User: My target is an MmcQ/YjbR family DNA-binding protein, and my binder is a nanobody. Which site does it cover?

Target: MTISELLLYCMAKPGAEQSVHSDWKATQIKVADVLFALVKEVEDKRPAVSLKASPELAELLREQHVDIRPSRHLNKAHWSTVFLDGSLPDSQIYYLVDASYQQAVRLLSEPTRQQLSR

Starting design: EVQLVESGGGLVKPGGSLRLSCAASGFASSIHVMAWFRQAPGKEREFVSAIKRSGSTAYADSVKGRFTISRDNAKNSLYLQMNSLRAEDTAVYYCAALIRPPGHVRTGYKVVWGQGTLVTVSS

The two are predicted to dock like this:
């Protein structure tokens, strides 16, 4: 999976907006100002996305997948870096994006959630 | 089996305007999001703009206020109106679509790319 393909999938989520984080040279993807994906190259220009999960799920994923590691820039208990050029199939990466998006949506107010299309 | 064909690229002077078109054929009802990306020589492909089936739009900061994405759902066509063009807008512009082929599970999305159309902004 390429960074461009990952970005398109993330932007398909209801209410998704992107911006560039100048200090990290990364693309931030948010819903109602809540971050759910951080896209950049890390470790010798490997394409990656940082995604949020519960601490329990994040630890399990890192134990099972060499291409899922703790985030360097974001809270390591919740945020993991997923390499897009590794062994994870595209469908699993898309699932992890969906899970991260739902974590962000749970933080939104009920009126804000209702404004998002299903 | 969705196919995307871009057109409308060309040479334009700084400050000028250009309109790109992208025609989608095949199972167009499987298209959830359409987008424009661009790639300058020696650079990585970058996001320009996207439009969802709902009509909601997104833009890269570098093009906000100058570019307008639109979609004609009846013709399954995507457009990019580019105004106030600058030399840094010189790139090959690609149409992209996020699709879900029939019979696939929720996470069976794939991306389809067009062939690209060249935009050159030069004095």
């Amino acid at each position: 999976m390429t960074i461009s393909e990952l970005l398109l999938y993330c932007m398909a989520k209801p209410g998704a907006e992107q911006s560039v984080h100048s200090d990290w040279k990364a693309t931030q993807i948010k819903v109602a100002d809540v971050l759910f994906a951080l896209v950049k190259e890390v470790e010798d220009k490997r394409p990656a996305v940082s995604l949020k999960a519960s601490p329990e799920l994040a630890e399990l994923l890192r134990e099972q997948h060499v291409d899922i590691r703790p985030s360097r820039h974001l809270n390591k208990a919740h945020w993991s870096t997923v390499f897009l050029d590794g062994s994870l199939p595209d469908s699993q990466i898309y699932y992890l994006v969906d899970a991260s998006y739902q974590q962000a949506v749970r933080l939104l107010s009920e009126p804000t959630r209702q404004q998002l299309s299903r | 089996e969705v196919q995307l064909v871009e057109s409308g690229g060309g040479l334009v002077k700084p400050g000028g305007s250009l309109r790109l078109s992208c025609a989608a054929s095949g199972f167009a009802s499987s298209i959830h999001v359409m987008a424009w990306f661009r790639q300058a020589p020696g650079k990585e492909r970058e996001f320009v703009s996207a439009i969802k089936r709902s009509g909601s739009t997104a833009y890269a900061d570098s093009v906000k206020g100058r570019f307008t994405i639109s979609r004609d759902n009846a013709k399954n066509s995507l457009y990019l109106q580019m105004n106030s063009l600058r030399a840094e807008d010189t790139a090959v512009y690609y149409c992209a679509a996020l699709i879900r082929p029939p019979g696939h599970v929720r996470t069976g999305y794939k991306v389809v790319w067009g062939q690209g159309t060249l935009v050159t902004v030069s004095s």

Advisor: The site is mostly helical, comprising target S4, E5, L7, L8, Y9, M11 and A12, along with S91, Y94, Y95 and D98. Loop residues K13, G15 and A16 and strand residues E17, Q18 and E41 complete it. Numbering is sequential along each chain, with no antibody scheme. All structures and binding changes here are computed, and none is confirmed by measurement.

Each variant is made from and compared with the working design, meaning the best so far, initially your starting sequence.

User: Does A35I+L98M do anything to predicted binding?

Advisor: Yes, it is predicted to weaken binding greatly. Binder A35, in the framework, only grazes target L8, while L98 in CDR3 rests against target L8 and Y9. The variant has no reliable pose, so its contacts are unknown. Isoleucine may crowd the space near L8, or methionine may fit less well than leucine. Neither edit is kept.

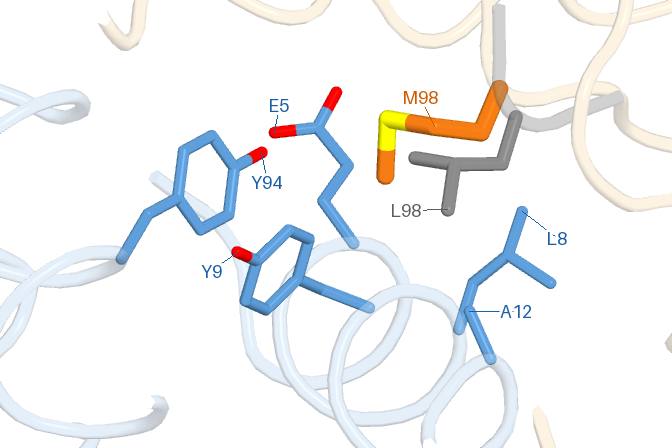
L98M is shown with the variant laid onto the earlier pose, the old side chain in gray, the new one in orange, and target E5, L8, Y9, A12 and Y94 in blue. Dashes in these pictures mark polar contacts in a single prediction; the text counts only contacts that most of the models share.

User: Is L98M+V111I expected to bind more tightly or more loosely than the working design?

Advisor: More loosely, by prediction, so it is set aside. Binder L98 and V111 both lean on target L8, with V111 also meeting E5. Both replacements remain hydrophobic, yet the variant cannot be placed with confidence. Shape may matter here, though either edit could be responsible.

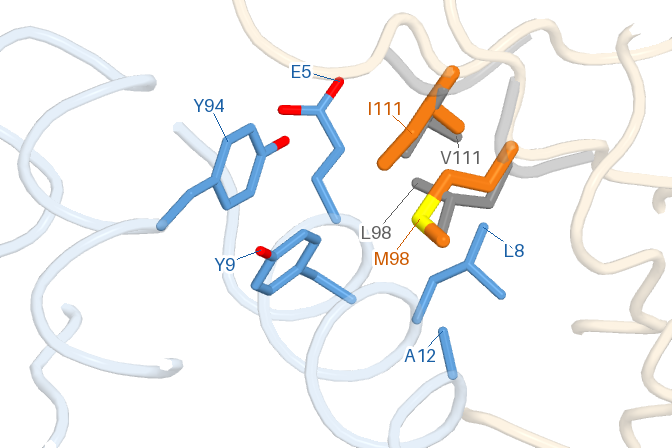
L98M+V111I is shown beside target E5, L8, Y9, A12 and Y94.

User: I need a binder at least as good as the working design. Does T107Y clear that bar?

Advisor: Yes, and it is predicted to surpass it by a wide margin. Binder T107 in CDR3 only brushes target S91, whereas tyrosine lies against S91, Y94, Y95 and D98. The large ring probably covers helical surface that threonine cannot reach, and suits the target's aromatic side chains. Binder K52 loses a hydrogen bond to the backbone of target K13, apparently a smaller cost. T107Y enters the working design.

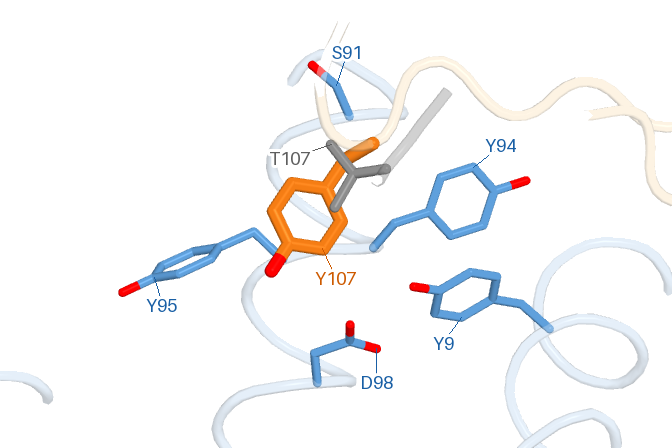
T107Y is shown with target Y9, S91, Y94, Y95 and D98.

User: Does R106K+Y107D cost us anything in predicted binding?

Advisor: Yes, a great deal of predicted binding is lost. In CDR3, R106 has a faint contact with target S91, and lysine makes no lasting one. Aspartate at binder 107 gives up the ring's packing and merely skims S91. That loss, perhaps with repulsion from target D98, is the likelier cause, although the edits are not separated. The working design stands.

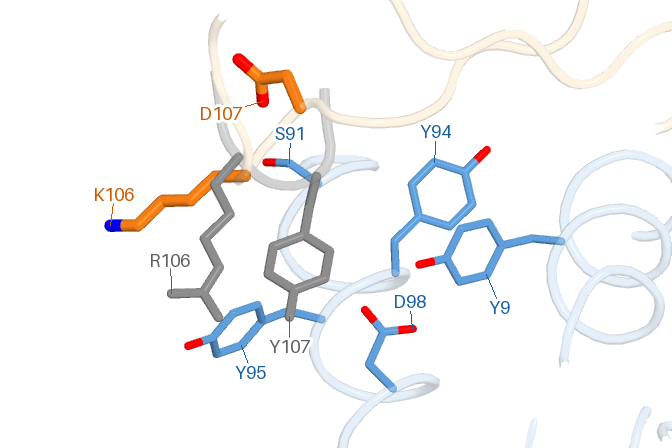
R106K+Y107D is shown near target Y9, S91, Y94, Y95 and D98.

User: Does L98W+Y109L have any effect at all?

Advisor: Yes, it sharply weakens modelled binding, and both edits are dropped. Binder L98 packs against target L8 and Y9, and binder Y109, also in CDR3, against Y9 and Y94. No dependable pose emerges afterward. Tryptophan could be too bulky, and leucine could lack the ring's reach, but those are inferences from the old contacts.

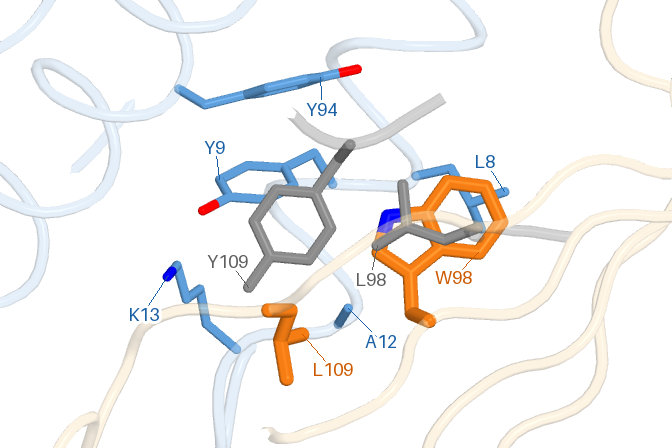
L98W+Y109L is shown with target L8, Y9, A12, K13 and Y94.

User: Is the prediction for Y107L+V111W tighter or looser binding?

Advisor: Much looser binding is predicted, so nothing carries forward. The variant removes the binder ring lying on target Y94 and Y95, and puts a very large side chain where valine meets E5 and L8. Lost packing and crowding are both plausible, but the new pose is too uncertain to show either.

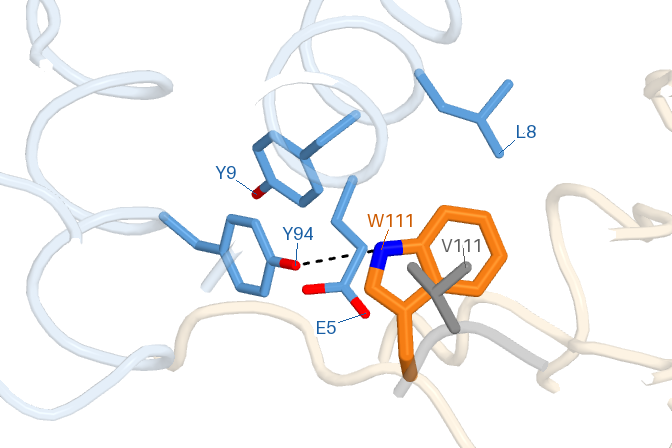
V111W is shown beside target E5, L8, Y9 and Y94.

User: Does Y107M+Y109R at least match the working design?

Advisor: No, it is predicted to fall far short. Both binder tyrosines touch target Y94, with Y107 also reaching Y95 and Y109 reaching Y9. Flexible methionine and charged arginine may be poor substitutes on this aromatic surface, though there is no trustworthy pose to check. Both tyrosines stay.

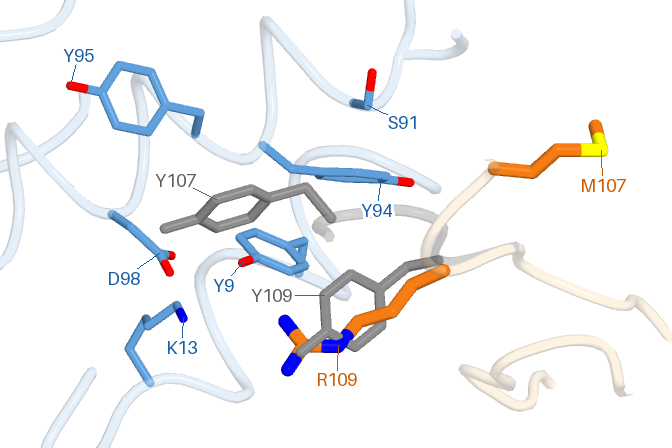
Y107M+Y109R is shown laid onto the earlier pose, with target Y9, K13, S91, Y94, Y95 and D98.

User: Is there any cost to V33I+V105P?

Advisor: No, it gains predicted binding, and both edits join the working design. Just before the edit, binder V33 in CDR1 rests on target A12; isoleucine, one carbon larger, reaches L8 and M11 as well. Hydrogen bonds also appear from binder K52 to the backbone of target M11 and K13, and from binder W113 to target E5.

Position 105 in CDR3 makes no stable target contact with either side chain. Fuller hydrophobic packing at 33 is a reasonable explanation, but proline could also help by stiffening its loop.

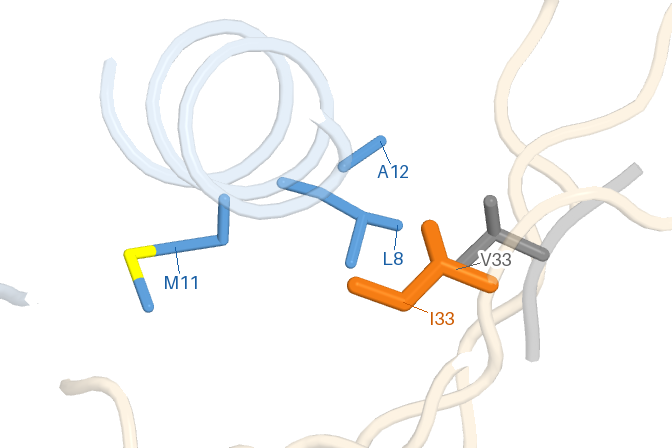
V33I is shown with target L8, M11 and A12.

User: Does I33V+Y107F change anything?

Advisor: Yes, it weakens computed binding and is not adopted. Valine at binder 33 keeps target A12 but lets go of L8 and M11, and binder K52 loses its hydrogen bond to the M11 backbone. Phenylalanine at 107 retains tyrosine's contacts with target S91, Y94, Y95 and D98. This points toward position 33, without excluding a role for the tyrosine hydroxyl.

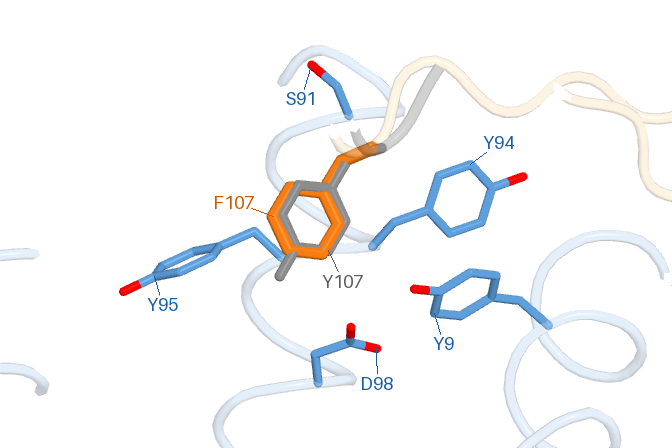
Y107F is shown beside target Y9, S91, Y94, Y95 and D98.

User: Should I expect A28T+A58D to bind more tightly or more loosely?

Advisor: More tightly, according to the prediction. Binder A58 in CDR2 hardly reaches target M11, while aspartate packs against it and hydrogen-bonds to the backbone of Q18. A carboxylate is a good partner for a backbone NH, which may explain the gain despite binder K52 losing its bond to target K13. Position 28 in CDR1 has no persistent contact before or after, though an indirect contribution remains possible. Both edits carry forward.

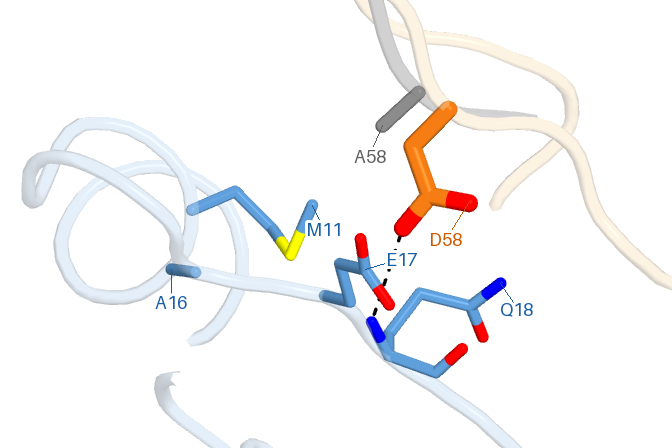
A58D is shown with target M11, A16, E17 and Q18.

User: I need to hold that level. Does K52E+Y107E manage it?

Advisor: No, its predicted binding is far below it. Binder K52 in CDR2 now hydrogen-bonds to the backbone of target M11 and A16. Glutamate cannot donate to backbone carbonyls, and only grazes M11 and K13. At binder 107, glutamate trades the ring's broad packing for a light touch on target S91. Either loss could matter, and new packing between binder D58 and target Q18 does not compensate. The working design is unchanged.

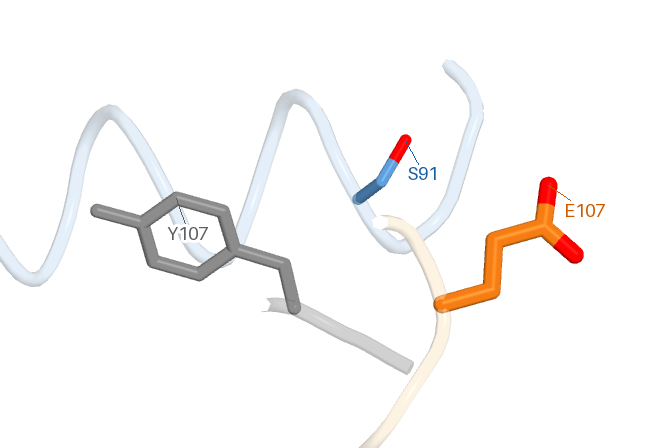
Y107E is shown near target S91, with the old binder laid onto the new pose.

User: Do we give anything up with Y59G?

Advisor: No, predicted binding holds about level. Binder Y59 in CDR2 hydrogen-bonds to target Q18 through its own backbone, and glycine does the same, which probably explains why the ring is dispensable. With no clear gain, Y59 stays.

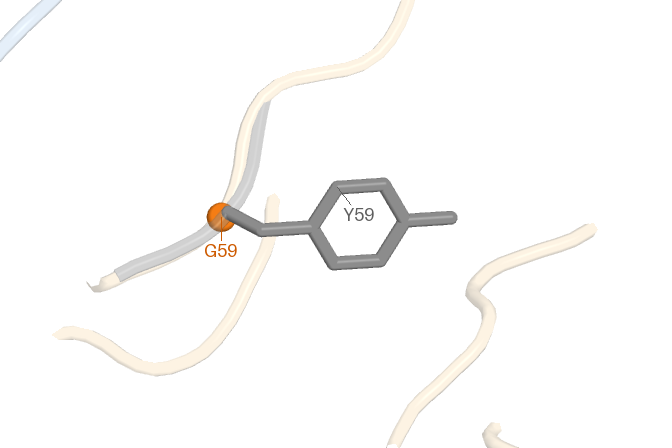
Y59G is shown with no target residue close enough to be drawn.

User: Does M34T make any difference?

Advisor: Not really, it is predicted to be neutral. Although it follows binder I33 in CDR1, neither methionine nor threonine steadily touches the target, so there seems little at the interface to change. The working design keeps M34.

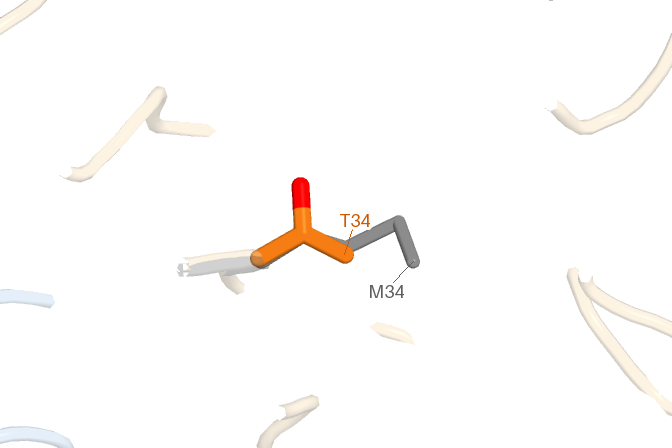
M34T is shown without target residues, as none lies near enough.

User: Which way does I33L+D58Y move predicted binding, tighter or looser?

Advisor: Far looser in the prediction, so neither edit is retained. Leucine at binder 33 holds target L8 and A12 but misses M11. Tyrosine at 58 still meets M11 but lacks the hydrogen bond to the Q18 backbone.

The bonds from binder K52 to target A16 and binder Y59 to target Q18 also vanish. In the framework, F47 shifts from target L7 to M11, and F37 picks up L8. The bulky tyrosine may displace CDR2, but leucine's share is unresolved.

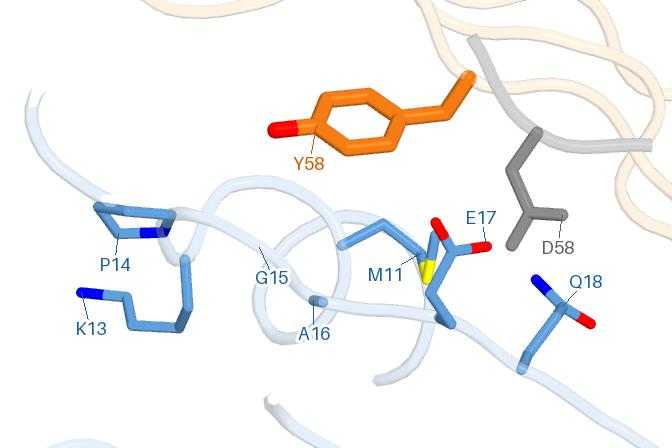
D58Y is shown with target M11, K13, P14, G15, A16, E17 and Q18.

User: Is Y109P at least as good as the working design?

Advisor: No, it is predicted to fall short, and Y109 stays. Proline still touches target Y9 and Y94, but binder Y107 loses its packing on S91, Y94 and Y95. Binder K52 regains its bond to the target K13 backbone without making up the difference. Proline's constrained backbone, or the missing aromatic ring, may reshape CDR3, so an edit can keep its own contacts while disturbing a neighbor's.

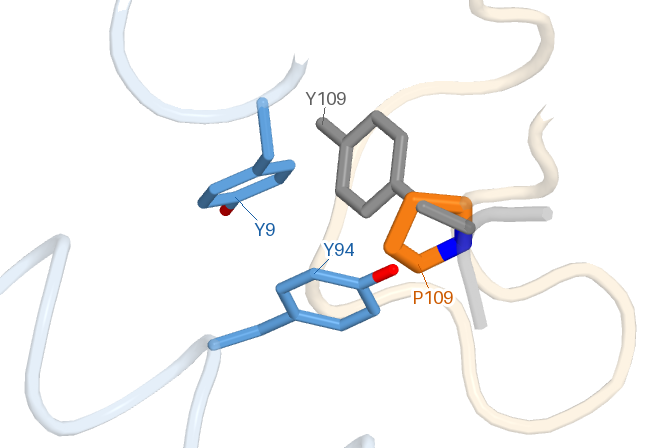
Y109P is shown beside target Y9 and Y94.

User: Does I33M cost us anything?

Advisor: Yes, modelled binding drops, so I33 remains. Both side chains contact target L8, M11 and A12, so the contacts alone do not explain it. Methionine's greater flexibility may make it costlier to hold in place.

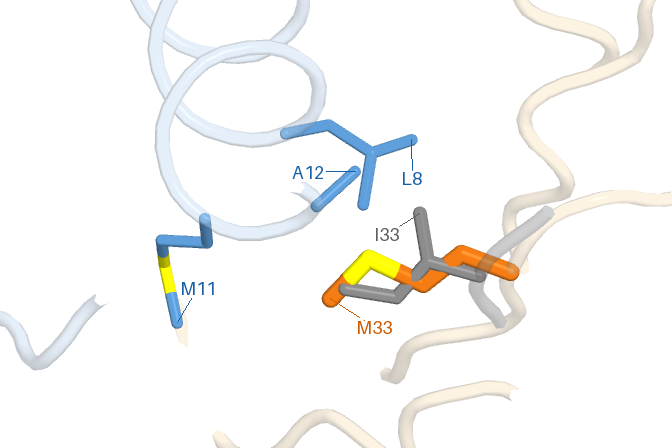
I33M is shown with target L8, M11 and A12.

User: Which design comes out best overall?

Advisor: The one carrying A28T+V33I+A58D+V105P+T107Y. It is predicted to bind far better than the start, with a confidently modelled interface.

Final design: EVQLVESGGGLVKPGGSLRLSCAASGFTSSIHIMAWFRQAPGKEREFVSAIKRSGSTDYADSVKGRFTISRDNAKNSLYLQMNSLRAEDTAVYYCAALIRPPGHPRYGYKVVWGQGTLVTVSS

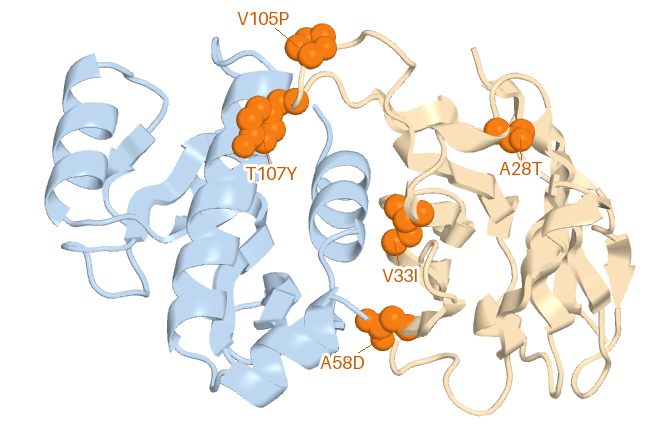
The whole final complex is shown with the target in pale blue, the binder in pale orange, and side chains that differ from the start as orange spheres.

User: What does this target want from a binder?

Advisor: The predictions favor aromatic packing from CDR3, most clearly tyrosine at binder 107 against target S91, Y94, Y95 and D98, with binder Y109 against Y9 and Y94. Around target L8, they favor moderately sized, branched hydrophobic side chains: binder I33, L98 and V111.

Along the target backbone they favor hydrogen-bond partners: a donor, binder K52, for M11 and A16, and a short acceptor, binder D58, for Q18. Framework F37, F47 and W113 add packing across target S4, E5, L7 and Q18, and binder E44 sits near the like-charged target E41, but no variant tests those positions. Binder 34 tolerates threonine, and 59, which bonds through its backbone, tolerates glycine.

The predictions disfavor methionine at binder 33 and proline at 109. They also argue against acidic residues at 52 or 107, nonaromatic replacements at 107 or 109, methionine at 98, and extra bulk at 35, 58, 98 or 111, though that evidence comes largely from paired edits and is less certain for any single position.